Designing a minibinder against a bacterial BrnT family toxin

Target, a BrnT family toxin: MYFEWDEKKNKTNIKKHGISFEEACQIFTDPHLLLIPDPCDSEERWNAIGFVETILFVVYTERNDGTLRIISARKANKEEINGYKNNDFRRN

Starting binder: RYLLVEVDVTDKDGKEITIPVVIDEEKLNVYGVIDPKAKVEKVIKDGDRRIVTAVITQNGKKFRLTFNLIKTSKGLELESVKVEQLN

All structures and changes in binding described here are computed predictions, not measurements.

Mutant 1. What does E25Y, in a binder loop, do to the starting design? Result: The swap is predicted to diminish binding sharply. Binder E25 rests against target Y2, but with tyrosine in its place the binder cannot be positioned reliably. Two aromatic rings can pair well, yet this spot may lack room for a second one. The starting design stays.

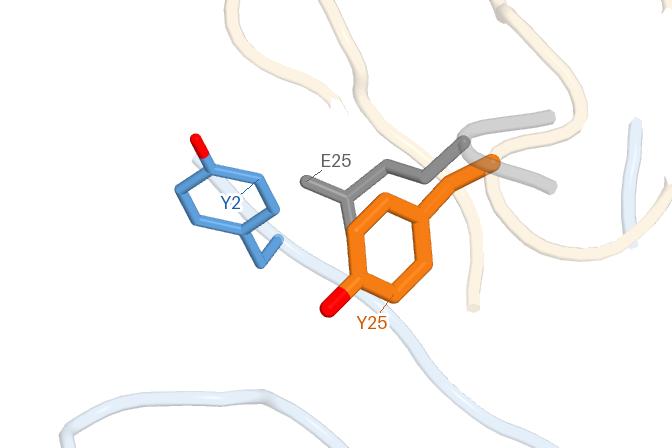
E25Y beside target Y2, with the old side chain gray, the new one orange and the target's residues blue. Only one of the repeated predictions is pictured each time, with dashes for its possible hydrogen bonds; some don't hold up in repeat predictions, and the text doesn't count them.

Mutant 2. How does E77T, on the binder's seventh strand, compare with the starting design? Result: Predicted binding is essentially unchanged. Glutamate and threonine both only graze target Y2, so the lost charge and length probably matter little to the interface. The swap is not kept.

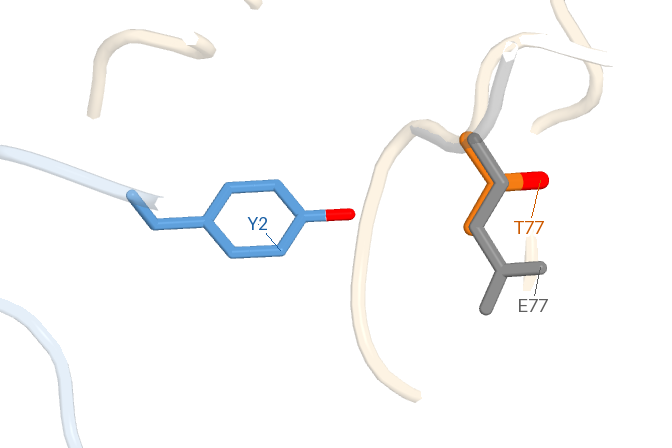
E77T with target Y2.

Mutant 3. What follows from E25V+G75L, which puts hydrophobic side chains at two binder loop positions? Result: The pair underperforms in silico and is dropped. Beforehand, binder E25 lies against target Y2 and binder G75 just brushes it; afterward, no dependable complex emerges. Valine may suit position 25 poorly, or leucine may strain a turn that needs glycine, but the two effects cannot be separated.

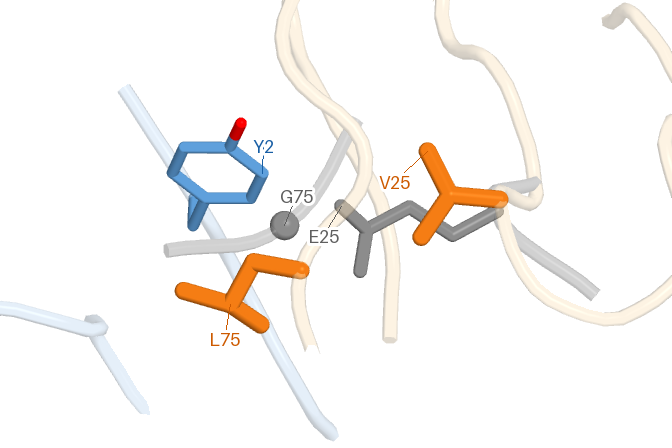
E25V+G75L with target Y2.

Mutant 4. Does making a binder loop more polar with I34N matter? Result: Expected affinity stays about level. Binder I34 has only glancing contact with target E23 and E53, whereas asparagine sits against E53 and hydrogen bonds to it. An exposed hydrogen bond often just replaces one with water, which may explain the lack of gain. The design keeps I34.

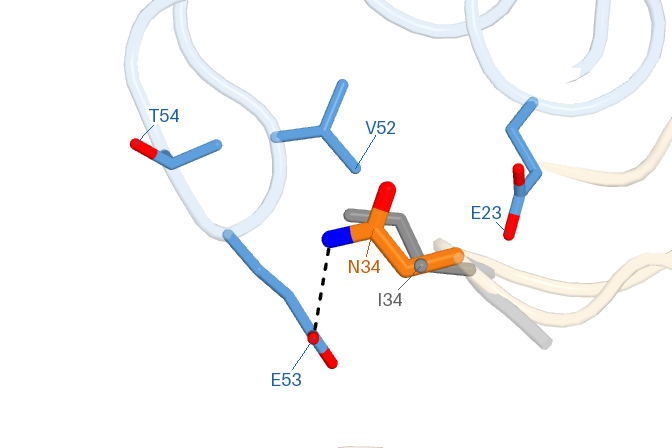
I34N with target E23, V52, E53 and T54.

Mutant 5. What happens when L3A+E25D shortens side chains in the binder's first strand and a loop? Result: These swaps are expected to reduce affinity greatly, and neither is kept. Binder L3 and E25 both touch target Y2, and the mutant has no trustworthy placement on the target. Trimming both plausibly leaves that ring unsupported, although either swap could account for most of the loss.

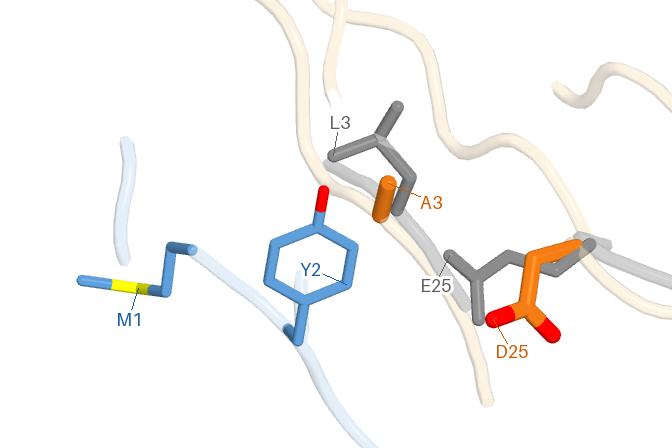
L3A+E25D with target M1 and Y2.

Mutant 6. How does the binder fare when V33G removes a loop side chain? Result: The swap is predicted to boost binding. Binder V33 leans on target V52 and E53; glycine gives up those contacts and forms a backbone hydrogen bond to target Q26. Glycine allows backbone shapes that branched valine resists, so the loop may settle more comfortably against the target's helix. This mutant becomes the best design so far.

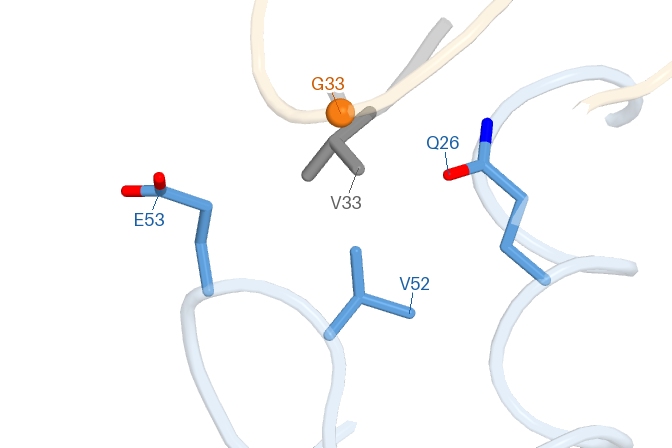
V33G with target Q26, V52 and E53.

Mutant 7. With V33G in place, what is the effect of L4F in the binder's first strand? Result: It underperforms badly in silico. Binder L4 makes a backbone hydrogen bond with target M1 and nestles among target F3, Q26, F28 and T29. Phenylalanine retains most of this, trading target F28 for C25. However, binder P20 loses target T29, and binder V22 loses target C25 and Q26. The larger ring seems to lift the second strand away from the helix, and L4 stays.

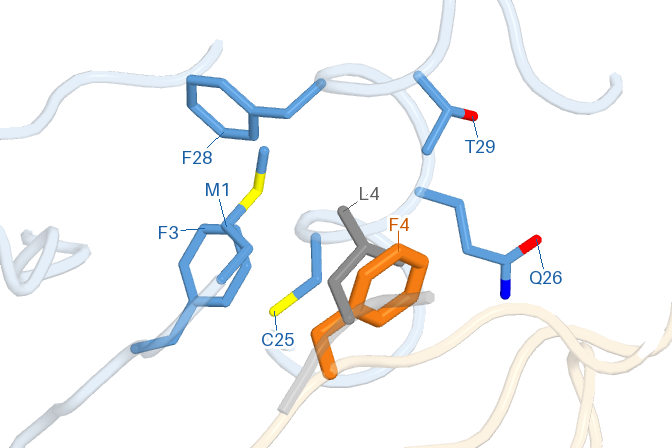
L4F with target M1, F3, C25, Q26, F28 and T29.

Mutant 8. What comes of L4N+G32Y, an amide in the binder's first strand and a ring in a loop? Result: The combination is predicted to diminish binding severely and is discarded. Binder L4 sits among target F3, Q26, F28 and T29, while binder G32 only skims Q26. The mutant's docking is too uncertain to give new contacts. A polar group probably replaces that leucine poorly, but the tyrosine could also disturb its loop.

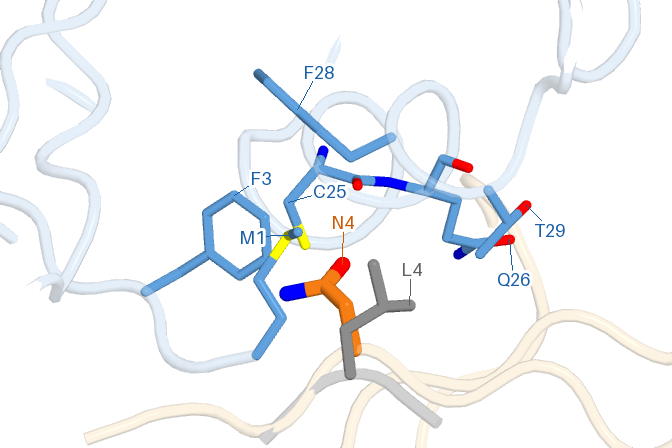
L4N, overlaid on the earlier design's pose, with target M1, F3, C25, Q26, F28 and T29.

Mutant 9. How does Y31F+I34R, in the binder's third strand and the following loop, compare with the best design so far? Result: The two designs perform alike in silico. Either ring at binder position 31 meets target E22, suggesting that the hydroxyl is dispensable. Arginine lies against target E53 as isoleucine does, with no salt bridge appearing despite the opposite charges. Neither swap is carried forward.

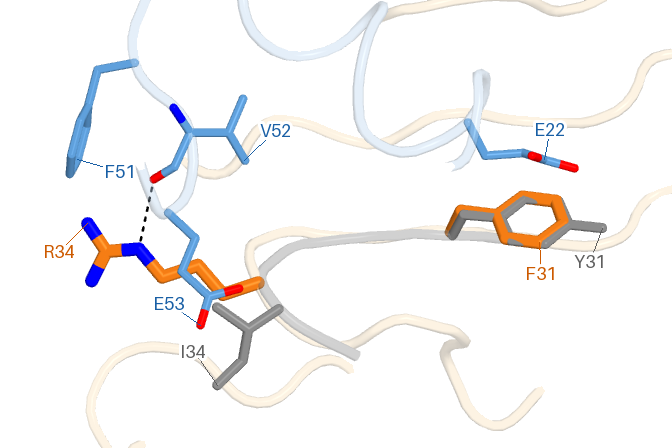
Y31F+I34R with target E22, F51, V52 and E53.

Mutant 10. What if Y31V puts a small branched side chain on that third strand? Result: The swap is expected to reduce affinity, so Y31 remains. Valine still touches target E22, and the contacts alone therefore do not explain the loss. Since phenylalanine is tolerated in mutant 9, a broad ring may cover the glutamate's carbon chain better than valine can.

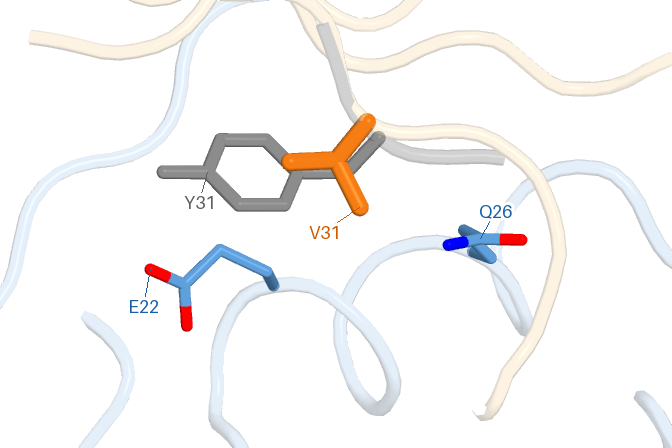
Y31V with target E22 and Q26.

Mutant 11. What does P20L+I34Y do by enlarging residues in the binder's second strand and a loop? Result: It is predicted to diminish binding. Leucine keeps proline's contacts with target Q26 and T29, and tyrosine keeps isoleucine's with target E53, but binder E6 parts from target T29. Added bulk may shift the fit, though neither swap can be singled out. Both are set aside.

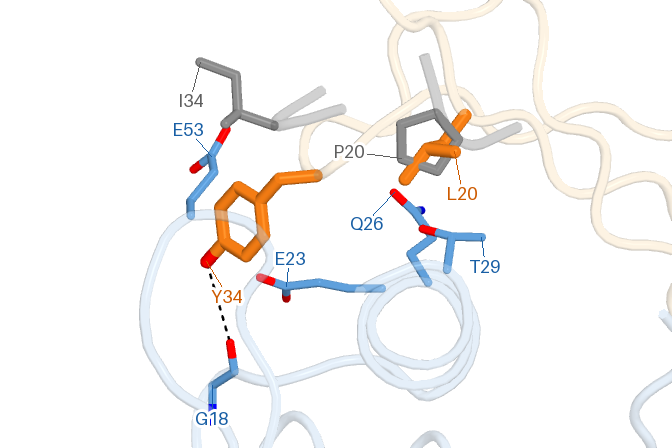
P20L+I34Y with target G18, E23, Q26, T29 and E53.

Mutant 12. How does the design respond to E6T in the binder's first strand? Result: Computed binding holds about steady. Threonine lies against target T29 just as glutamate does, so this contact apparently needs neither a negative charge nor a long side chain. The best design so far is unchanged.

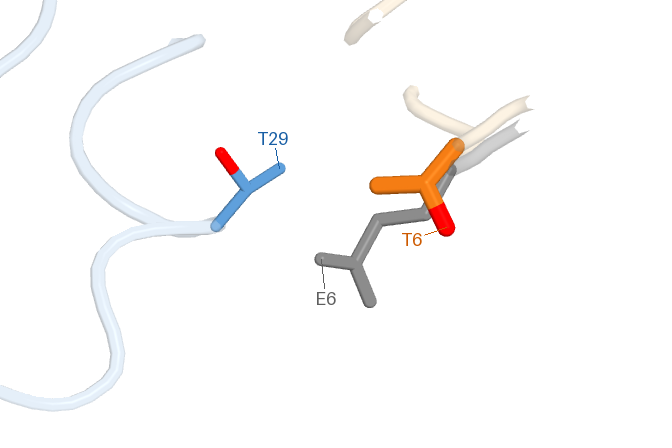
E6T with target T29.

Mutant 13. What happens when Y2F removes a hydroxyl from the binder's first strand? Result: Predicted affinity hardly moves, and the swap is not adopted. Binder Y2 pairs its backbone with target F3, presses its ring against target F3 and W5, and hydrogen bonds to target E7. Phenylalanine loses only the bond to E7, suggesting that the ring and backbone do most of the work.

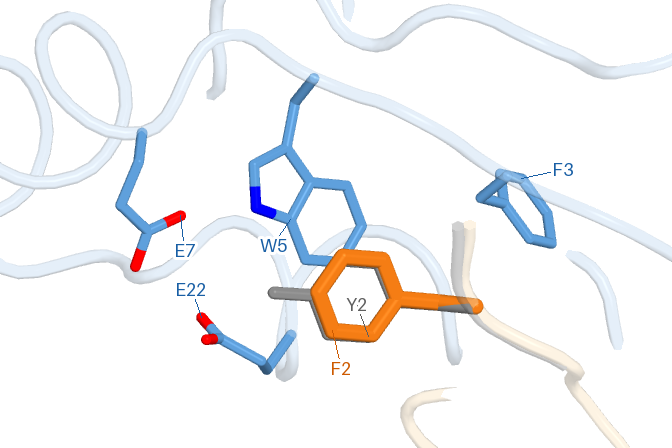
Y2F with target F3, W5, E7 and E22.

Mutant 14. What is the effect of V22W on the binder's second strand? Result: This swap is expected to reduce affinity steeply. Binder V22 fits against C25 and Q26 on the target's helix, whereas the tryptophan mutant finds no convincing bound arrangement. A space suited to valine is probably too tight for an indole ring. V22 is retained.

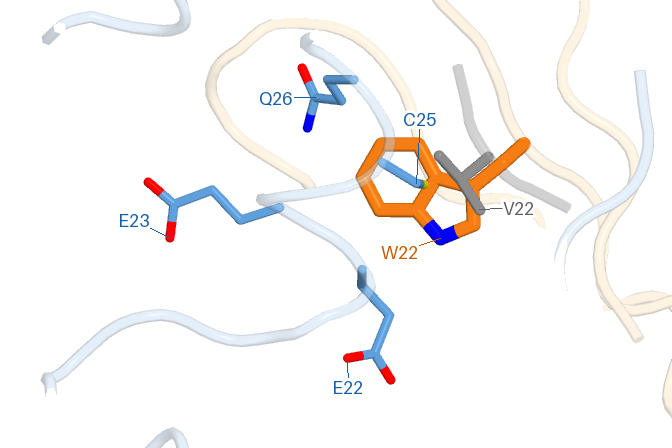
V22W with target E22, E23, C25 and Q26.

Mutant 15. How does E6T+I34S fare, with small hydroxyl side chains in the binder's first strand and a loop? Result: It outperforms the best design so far in silico. Binder T6 maintains the contact with target T29, serine has less contact with target E53 than isoleucine does, and binder G33 loses its hydrogen bond to target Q26. These contacts do not explain the gain. Because E6T alone is neutral in mutant 12, I34S appears to make the difference, by itself or together with T6. Both swaps join V33G.

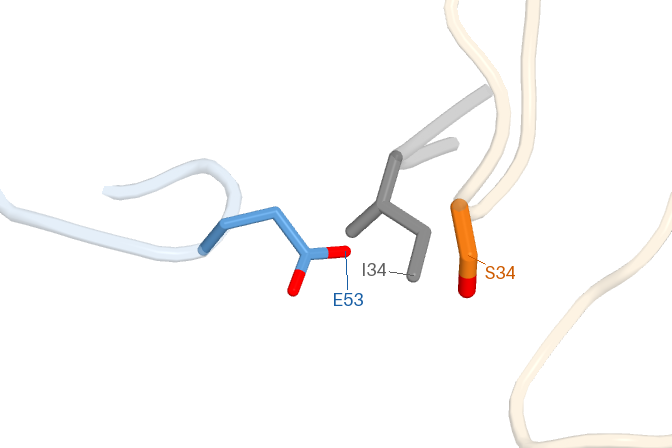
I34S with target E53.

Mutant 16. What follows from L4Y+E77D, on the binder's first and seventh strands? Result: The pair is predicted to diminish binding heavily and is rejected. Binder L4 tucks against target F3, Q26 and T29, while binder E77 scarcely reaches target Y2. No reliable complex is obtained for the mutant. Crowding by tyrosine would agree with mutant 7, although E77D is not tested alone.

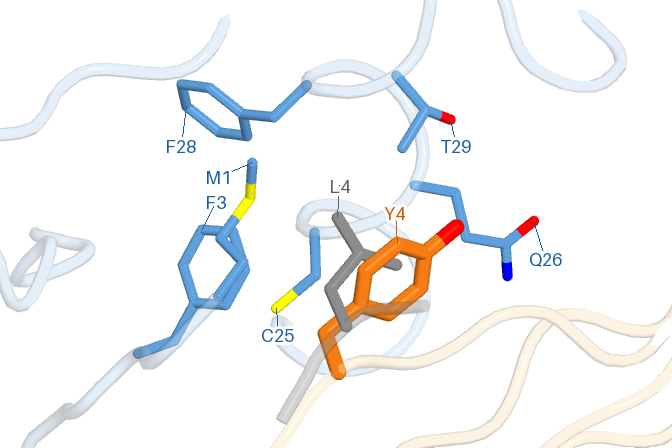
L4Y with target M1, F3, C25, Q26, F28 and T29.

Mutant 17. What does adding a side chain to a binder loop with G32T do? Result: The swap is expected to enhance affinity. Threonine, like glycine, only brushes target Q26, but its neighbors change. Binder G33 regains its backbone hydrogen bond to Q26, and binder S34 now bonds to target E53 through both backbone and side chain. Threonine may steady the loop in a shape that aligns these groups. G32T is added to the best design so far.

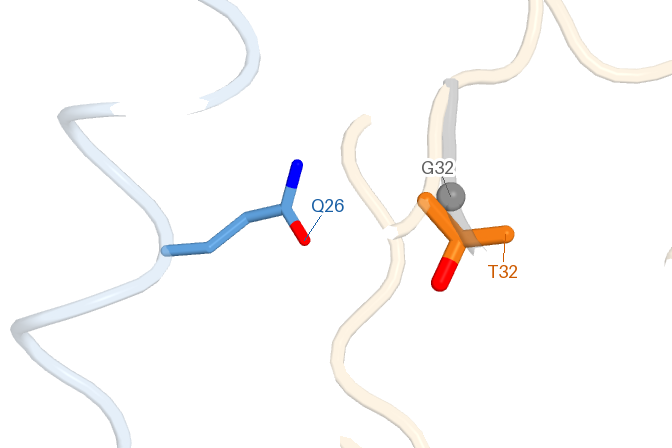
G32T with target Q26.

Mutant 18. Does F67L+E79K, on the binder's sixth and seventh strands, alter the prediction? Result: Modelled binding is much the same. Neither position has a lasting contact with the target before or after, which probably explains why losing a ring and reversing a charge count for so little. The swaps are left out.

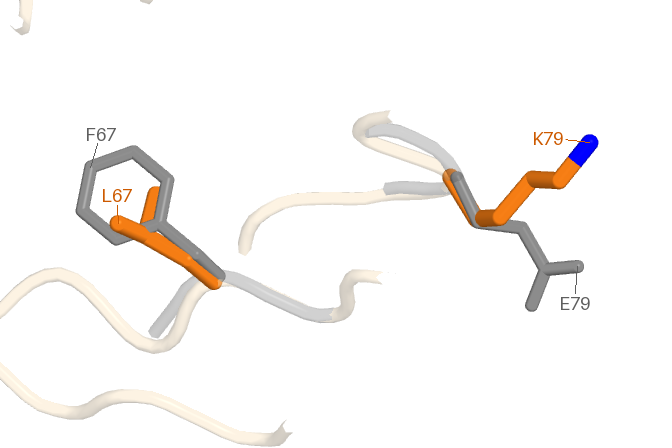
F67L+E79K, with no target residue near enough to draw.

Mutant 19. What happens when G33V+S34N enlarges two adjacent residues in a binder loop? Result: The mutant underperforms by a wide margin in silico and is not kept. Valine preserves the backbone hydrogen bond to target Q26 and also presses against that residue. Asparagine touches and hydrogen bonds to target E53 but lacks serine's backbone bond, and binder P20 loses target T29. Mutants 4 and 6 make valine the likelier cause, though they test these residues in a different loop sequence.

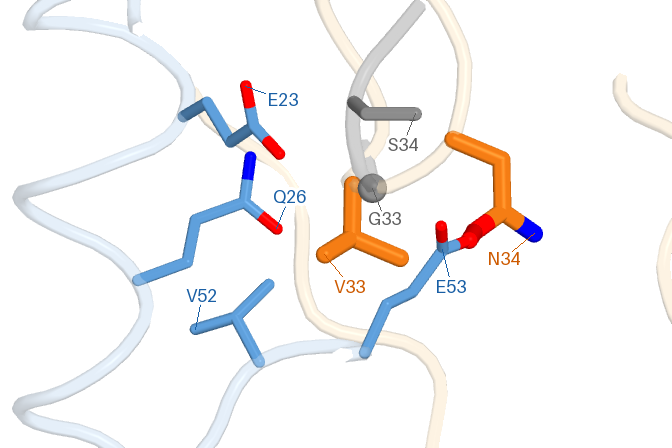
G33V+S34N with target E23, Q26, V52 and E53.

The best design overall is mutant 17, which carries E6T+G32T+V33G+I34S. It far outperforms the starting binder in silico, and its interface is predicted with confidence.

Final binder: RYLLVTVDVTDKDGKEITIPVVIDEEKLNVYTGSDPKAKVEKVIKDGDRRIVTAVITQNGKKFRLTFNLIKTSKGLELESVKVEQLN

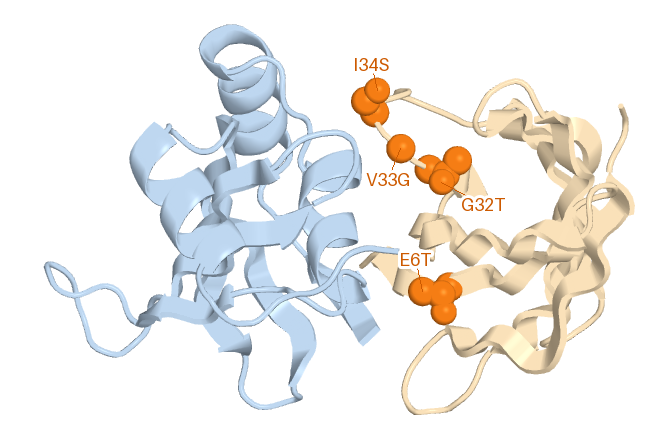
The final complex, with the target pale blue, the binder pale orange and side chains that differ from the start as orange spheres.

The predictions favor a binder whose first strand pairs with the target's, through backbone hydrogen bonds from binder Y2 to target F3 and from binder L4 to target M1. Tyrosine or phenylalanine serves at position 2, against target F3 and W5. Binder L3 and E25 flank target Y2 and are best retained, as every mutant altering them fares worse. Binder R1 forms a salt bridge with target D65 and a hydrogen bond with target T67, and the backbone of binder L76 bonds to target Y2, but neither position is tested.

Along the target's helix, the predictions favor moderately sized aliphatic side chains at binder positions 4 and 22, namely leucine and valine, and an aromatic ring at 31 against target E22. Binder P20 and T6 complete the contact around target T29. For the loop facing target Q26 and E53, the preferred binder sequence is T32, G33 and S34, small residues that seem to let it form hydrogen bonds.

The changes to avoid, by these predictions, are aromatic bulk at binder positions 4, 22 and 25, and valine at 31 or 33. Added size is never rewarded at the closely fitted positions tested, and every predicted gain involves the loop from 32 to 34.